Mutating a minibinder against a PTS lactose/cellobiose transporter subunit IIA

The surface covered by the binder was a mostly helical face of the target, where leucines and methionines lay among polar and charged side chains, with a loop at one end. The target was the PTS lactose/cellobiose transporter subunit IIA from Lachnospiraceae, and the binder was an 88-residue minibinder with four helices.

Target sequence: MDETVIINIIVCAGEANSYLQQAFLETSTGDFNVVEELLTKANESLEKAHQAQTELLQAEARGEQAEISLLMVHAQDHLMNVMLSKQLIIHLISMQKEINELRGKLL

Starting binder sequence: SELEELERAVEEDVEEIVESGDYSFDARMLLEQFAFALLLRIRYEEDPEETERAYRRAIRILAPFVPEAAAALLERLERFLRERRRRQ

Modelled complex:
């Protein structure tokens, strides 16, 4: 089993999660150009994680992996959690945009 | 059980994606993860009928966008079925 591919999934998913959290935190300042930049970086990190996942899937399909490790299971769970986090954070950013707009009208 | 109900709900989402043919980035990611789980199940499944179902399902899911993996799985399924017949 190629641990480098598994580690790349974990690292790239973690990077994406960090960018997603930063993007949400930046919504309170109202500078959505920065929010968009961070979301783009998160998506780039997720593309790298997806590429590594596809390599792992193809190797598994060919029967080229001898054993399953706890690290491999963790990597799959981590990537799925980050994908869910992305969906939630996108909705939270949309809600924060609405809140910021309403606050501007009240002032 | 609650786990079986969750698995059924995920399977319904997977089937909807496959039937619609809508392969967005998020949809492909979900399909690959579900197929990978099926492949891991194949390693540990003792029921030959469940093993065959997992192979066929993974092949169907992957064929539209990871055809090389689907082809490799088909070859493995054919070997599995030949070995199963010898034991009968």
């Amino acid at each position: 089993m190629d641990e480098t591919v598994i580690i790349n999934i974990i690292v790239c998913a973690g990077e994406a999660n960090s960018y997603l959290q930063q993007a949400f935190l930046e919504t309170s300042t109202g500078d959505f150009n920065v929010v968009e930049e961070l979301l783009t970086k998160a998506n780039e990190s997720l593309e790298k994680a997806h590429q590594a996942q596809t390599e792992l899937l193809q190797a598994e399909a060919r029967g080229e992996q001898a054993e399953i490790s706890l690290l491999m299971v963790h990597a799959q769970d981590h990537l799925m959690n980050v994908m869910l986090s992305k969906q939630l954070i996108i909705h939270l950013i949309s809600m924060q945009k609405e809140i910021n707009e309403l606050r501007g009208k009240l002032l | 059980s609650e786990l079986e109900e969750l698995e059924r709900a995920v399977e319904e989402d997977v089937e909807e994606i496959v039937e619609s043919g809508d392969y967005s980035f998020d949809a492909r990611m979900l399909l690959e993860q579900f197929a990978f789980a099926l492949l891991l199940r194949i390693r540990y499944e003792e029921d030959p009928e469940e093993t065959e179902r997992a192979y066929r399902r993974a092949i169907r899911i992957l064929a539209p966008f990871v055809p090389e993996a689907a082809a490799a799985l088909l070859e493995r399924l054919e070997r599995f079925l030949r070995e199963r017949r010898r034991r009968q």

All structures and outcomes here were computed rather than measured, with each effect resting on a model's assessment of the interface.

In the starting model, the binder's second helix ran along the site. Its F25, D26 and M29 lay near target L46, H50 and M83, its F36 sat in the middle, and its R43 and Y44 reached the target loop at I68. The binder's third and fourth helices flanked target L57 and A61. Each candidate was made from the best design so far, the incumbent, and compared with it.

The first candidate combined E32D in the second helix with V66P in the loop before the fourth. In summary, the pair was a large predicted setback. Binder E32 had hydrogen-bonded to target H50 and T54 and rested against L57, while binder V66 had touched target Q58. Aspartate has a shorter reach and proline restricts the backbone, but the candidate could not be placed reliably on the target, so neither explanation could be checked.

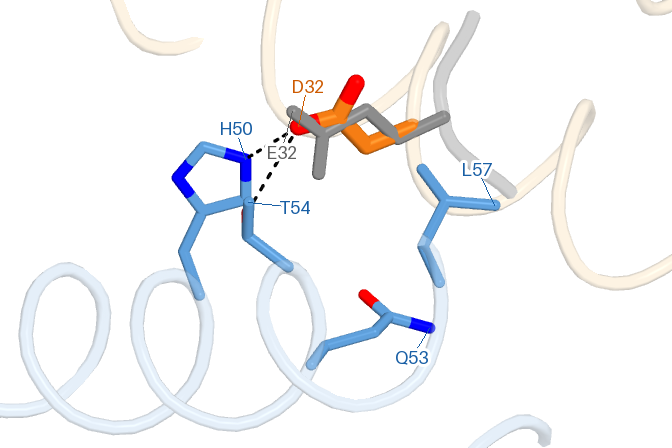
E32D beside target H50, Q53, T54 and L57, with the old side chain gray, the new one orange and target residues blue. In every panel, a dashed line is a polar contact in that particular model; some don't hold up in repeat predictions, and the text doesn't count them.

The model suggested that L3I, R28E and A54F, in the first, second and third helices, left affinity about where it was. None of the original residues had a steady contact with the target, and among the replacements only E28 grazed it, at H50. Even a charge reversal and an added ring seemed tolerable away from the interface. The incumbent stayed.

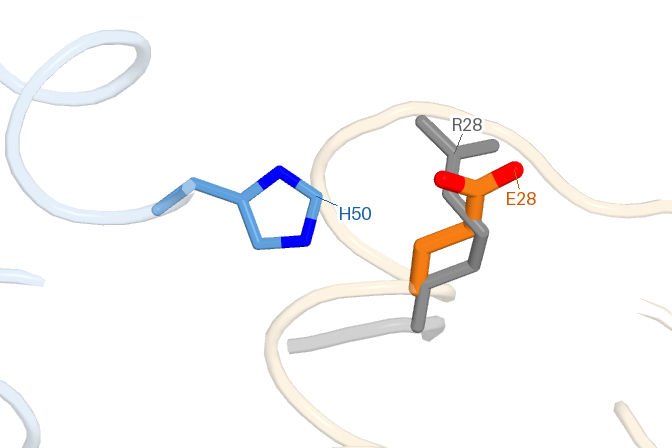
R28E near target H50.

With E7V in the first helix and Q33P and F34E in the second, predicted affinity fell. Of these binder residues, only Q33 had made a steady contact, with target M80, and the new arrangement was uncertain. Proline lacks the backbone hydrogen that a helix needs, so it may have disturbed the main binding helix, though the other mutations could have contributed.

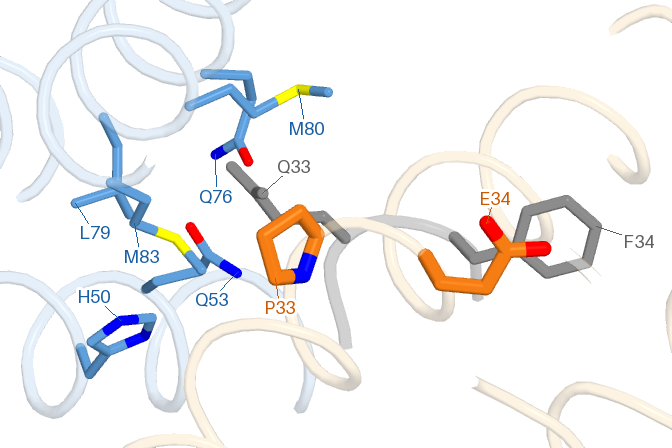
Q33P and F34E, with target H50, Q53, Q76, L79, M80 and M83.

For L73Y, alone in the fourth helix, the verdict was a predicted setback. Binder L73 had rested against target A61, whereas the tyrosine version found no convincing placement. A large ring with a polar tip was plausibly too much for the space beside that alanine.

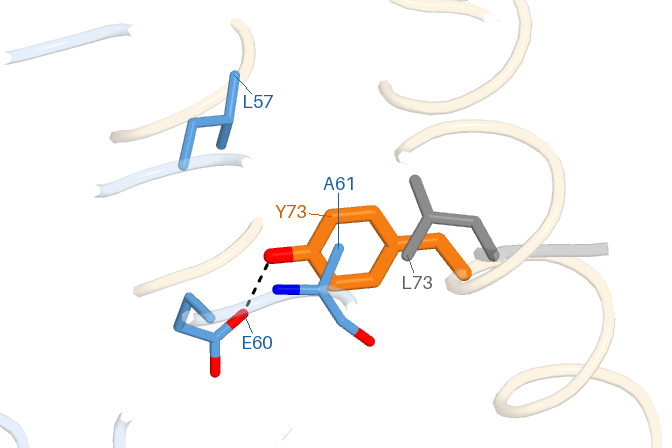
L73Y near target L57, E60 and A61.

The model suggested that R43M in the second helix and L62I in the third left affinity far lower than before. Binder R43 had formed a salt bridge with target E60, hydrogen-bonded to the backbone of Q65 and lain against I68. Methionine could supply the greasy length but neither polar interaction. Binder L62 had touched target L57, and isoleucine branches differently. With the new complex uncertain, the loss could not be divided between them.

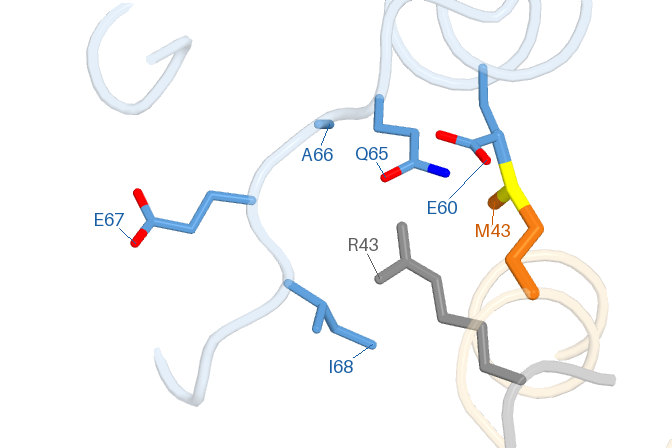
R43M with target E60, Q65, A66, E67 and I68.

When E32K, F36L and R43N were made together in the second helix, predicted affinity fell steeply. Binder F36 had nestled among target L56, L57, E60, M72 and Q76, where leucine would offer less surface. The other mutations reversed the charge facing target H50 and removed the partner of target E60. No dependable binding geometry emerged, and any of the three could have mattered.

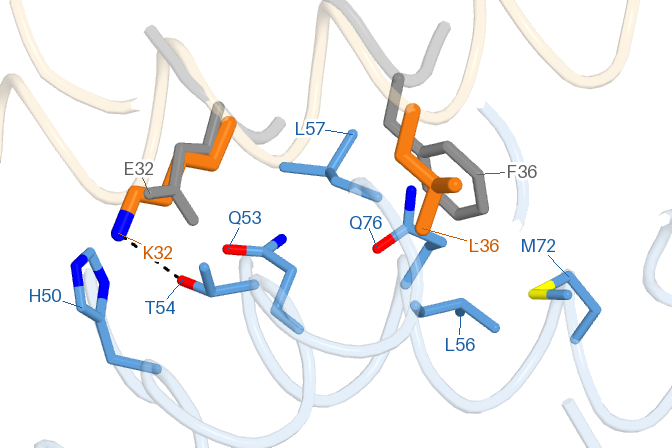
E32K and F36L, with target H50, Q53, T54, L56, L57, M72 and Q76.

R87S, near the end of the fourth helix, amounted to a neutral change in the predictions. Neither arginine nor serine engaged the target steadily. Elsewhere, binder D26 gained a hydrogen bond to target Q87 without evident benefit, and the mutation was not kept.

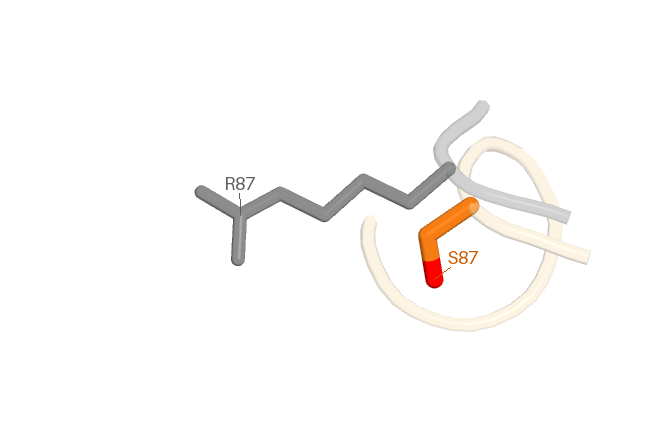
R87S, with no target residue close enough to be drawn.

According to the model, D26Q in the second helix also left affinity about where it was. Glutamine kept the contact with target M83 but gave up the salt bridge to target K86. Binder R43 gained a hydrogen bond to the backbone of target A66, while binder F25 lost target E47. The salt bridge therefore looked dispensable, perhaps because water competes for charges at an interface's edge. The incumbent was retained.

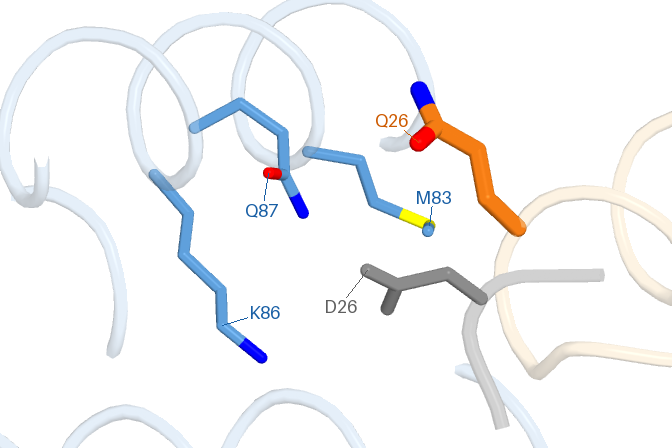
D26Q with target M83, K86 and Q87.

With L30W in the second helix and A69F in the fourth, predicted affinity dropped sharply. Binder L30 had no steady target contact, and binder A69 had only brushed target Q58 and A61. The model could not settle on a complex for the mutant. Two large rings may have crowded the interface or the binder's own core, since a residue with few contacts does not necessarily have room to grow.

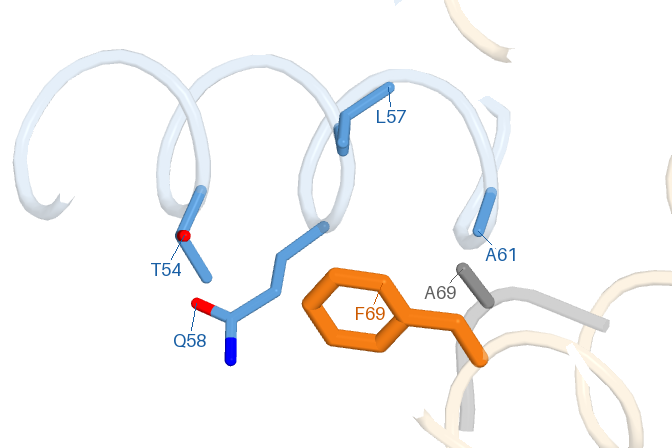
A69F near target T54, L57, Q58 and A61.

For Q33I in the second helix, V66D in the loop and L74Q in the fourth helix, the result was a predicted improvement. Binder I33 touched target L79 as well as M80, a hydrophobic patch that should suit isoleucine better than glutamine. Binder D66 hydrogen-bonded to target Q58, which valine had merely leaned on, while position 74 stayed off the interface. Binder L6 and V10 also came against target M80. No single mutation could be credited, and all three entered the new incumbent.

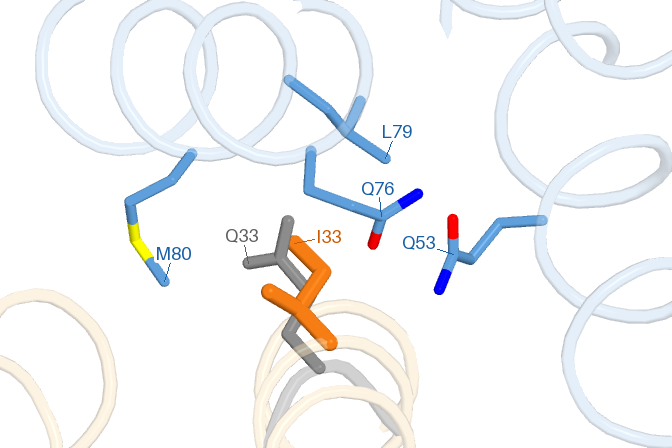
Q33I with target Q53, Q76, L79 and M80.

The model suggested that F36A in the second helix and D66Y in the loop left affinity much lower. Alanine removed the ring that had sat among target L56, L57, M72 and their neighbours, and tyrosine replaced the compact hydrogen-bonding partner of target Q58. The candidate had no trustworthy placement. A cavity in the middle of the interface was a likely cause, though it was not tested alone.

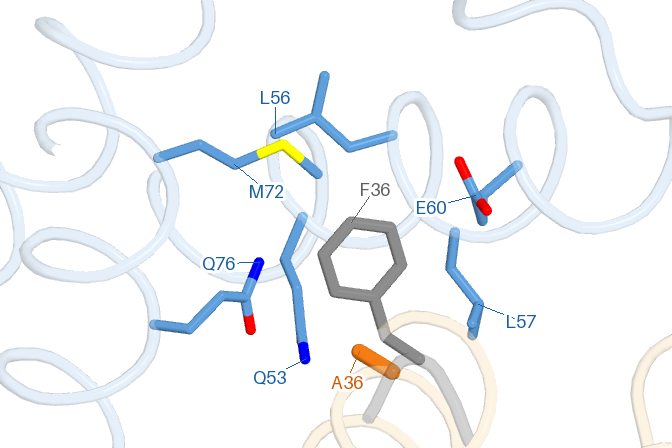
F36A with target Q53, L56, L57, E60, M72 and Q76.

Once V10F in the first helix and L62H in the third were introduced, predicted affinity fell a long way. Binder position 10 still touched target M80, position 62 still touched target L57, and binder A35 gained contact with L57 too. The contacts thus did not explain the loss. A polar histidine against leucine, or a poorly fitting phenylalanine, remained possibilities.

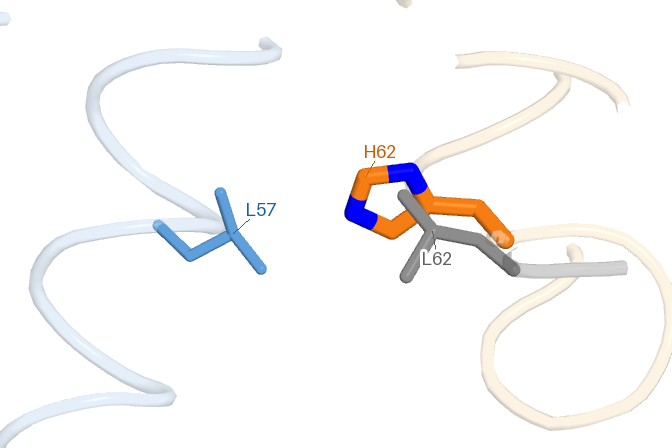
L62H beside target L57.

E32P and Y44L, both in the second helix, added up to a predicted setback. Proline lost glutamate's hydrogen bonds and only skimmed target H50, Q53 and L57, while leucine lost tyrosine's contact with target I68. Binder F25 gained target N43, but binder L6 and V10 left target M80, and binder M29 left target L79. Such scattered changes suggested a shifted helix, as proline might cause.

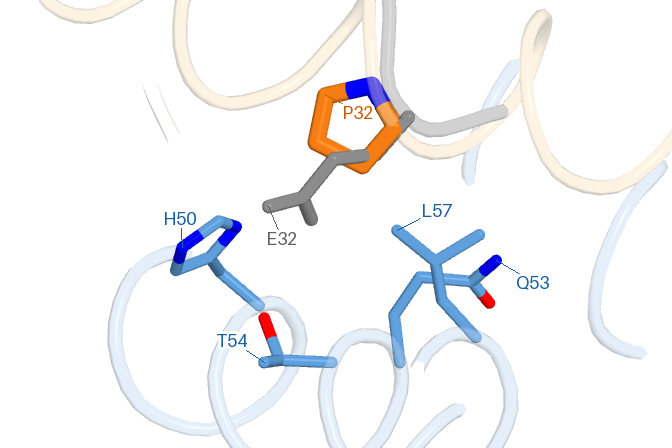
E32P with target H50, Q53, T54 and L57.

The model put affinity far lower after I33V and L39N in the second helix and D66E in the loop. Binder V33 kept target L79 and M80 and added Q53, and binder E66 kept the hydrogen bond to target Q58. Binder M29 even gained target L46. The clearest loss was at binder position 39, where leucine had covered target E60 and A61 but asparagine reached only E60. Losing that nonpolar cover may have hurt, although the contacts hardly explained so large a drop.

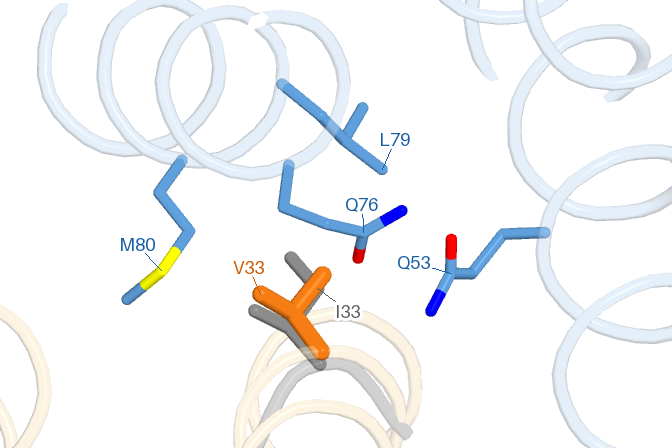
I33V with target Q53, Q76, L79 and M80.

With A35Q and L40H in the second helix, predicted affinity fell heavily. Binder A35 had made glancing contact with target L57, and binder L40 had rested against target E60, I68 and M72. Both mutations put larger or more polar groups beside hydrophobic surface, where burying them could be costly. That remained an inference, because the modelled complex was unreliable.

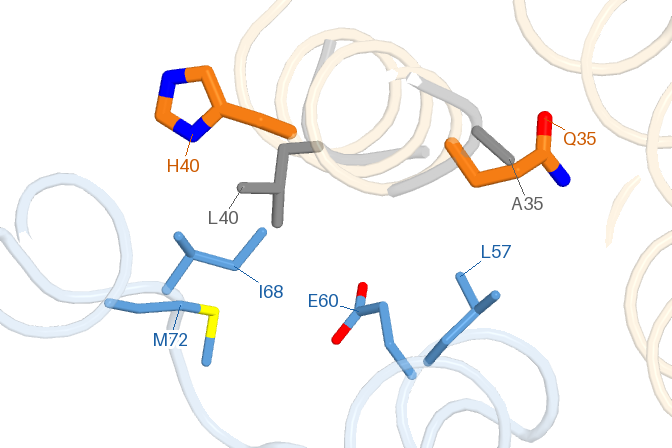
L40H and A35Q, with target L57, E60, I68 and M72.

E32S, alone in the second helix, came out as a predicted improvement. Serine gave up glutamate's hydrogen bonds to target H50 and T54 and its close fit against L57. A hydrogen bond involving backbone appeared with target Q53, and binder D66 settled against target Q58. A small, uncharged side chain may have let the helix seat more comfortably. This candidate became the incumbent.

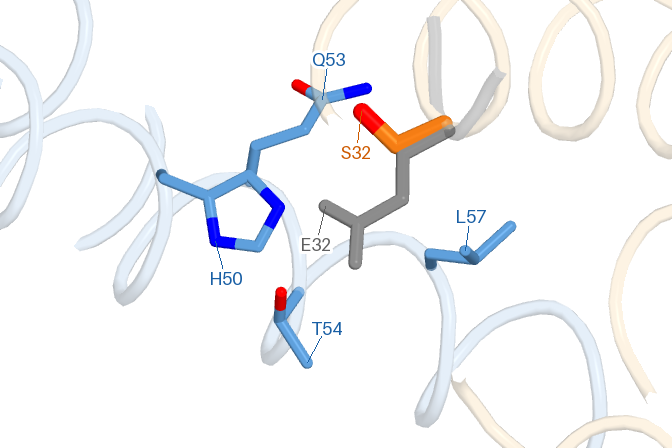
E32S with target H50, Q53, T54 and L57.

The model suggested that V10R in the first helix and L73V in the fourth left affinity higher than before. Binder R10 still lay against target M80, as arginine's long hydrocarbon stem allows, and binder V73 still met target A61. Binder D26 gained packing against target K86, while binder S32 lost its hydrogen bond to target Q53. These changes did not clearly explain the gain, although a smaller residue at 73 agreed with the earlier result for tyrosine. Both mutations were carried forward.

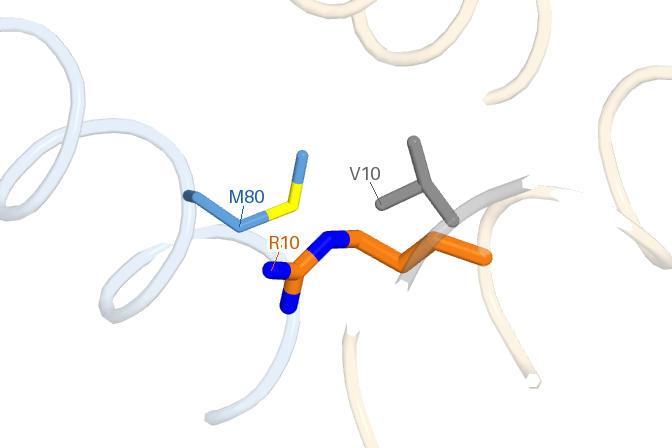
V10R beside target M80.

With A72D in the fourth helix, predicted affinity held steady. Aspartate touched target A61 and R62, just as alanine had. Although a negative charge near arginine might look attractive, no salt bridge appeared, and the incumbent kept its alanine.

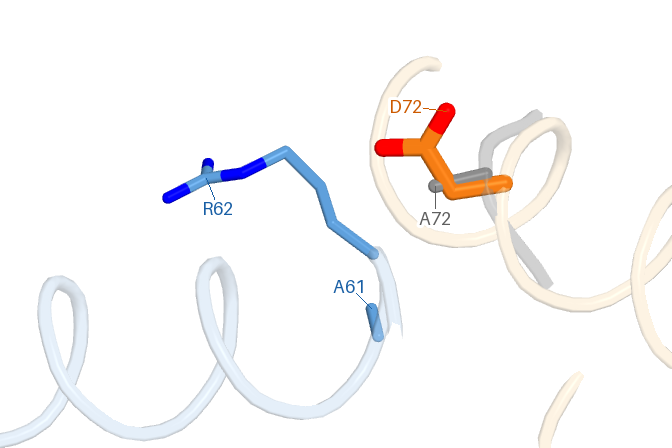
A72D with target A61 and R62.

For S32K, alone in the second helix, the prediction was a large setback. Serine had been only lightly touching target Q53 and L57. Lysine hydrogen-bonded to target H50 and T54 and pressed against H50 and L57, and binder I33 gained target Q53. Yet, like the original glutamate, it fared worse than serine. Those hydrogen bonds apparently did not repay the cost of fitting a long, charged side chain here.

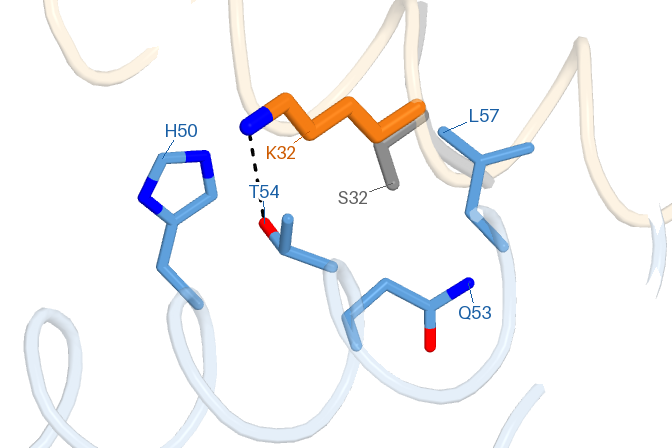
S32K with target H50, Q53, T54 and L57.

The best design overall carried V10R, E32S, Q33I, V66D, L73V and L74Q. Its predicted binding was far better than that of the starting design, and its interface was modelled with confidence.

Final binder sequence: SELEELERAREEDVEEIVESGDYSFDARMLLSIFAFALLLRIRYEEDPEETERAYRRAIRILAPFDPEAAAAVQERLERFLRERRRRQ

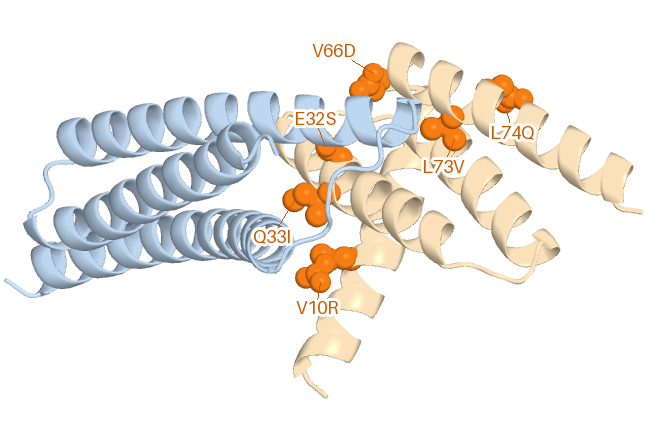
The whole final complex, with the target pale blue, the binder pale orange and side chains that differ from the start as orange spheres.

The predictions favored a largely hydrophobic face on the binder's second helix. It placed F25 against target L46 and H50, M29, L30 and I33 over the target's L79, M80 and M83 patch, and the ring of F36 among target L56, L57 and M72. Binder L39 covered target A61, binder L40 and Y44 met target I68, and binder L62 supported target L57 from the side. The favored polar partners were binder R43 for target E60, binder D66 for target Q58, and binder R76 for the target backbone at E60 and A61. Most of these preferences came from grouped mutations or from contacts in the final model, so they were tentative.

The clearest single-position lessons were a predicted preference for a small serine over long, charged residues at binder position 32, and for an aliphatic residue over tyrosine at 73. Charge at binder positions 26 and 72 made little difference. The predictions also argued against proline in the second helix, shrinking binder F36, removing the charge of binder R43, and putting polar groups at binder positions 39, 40 and 62. On this surface, they favored side chains that fitted the available space over those that simply added contacts.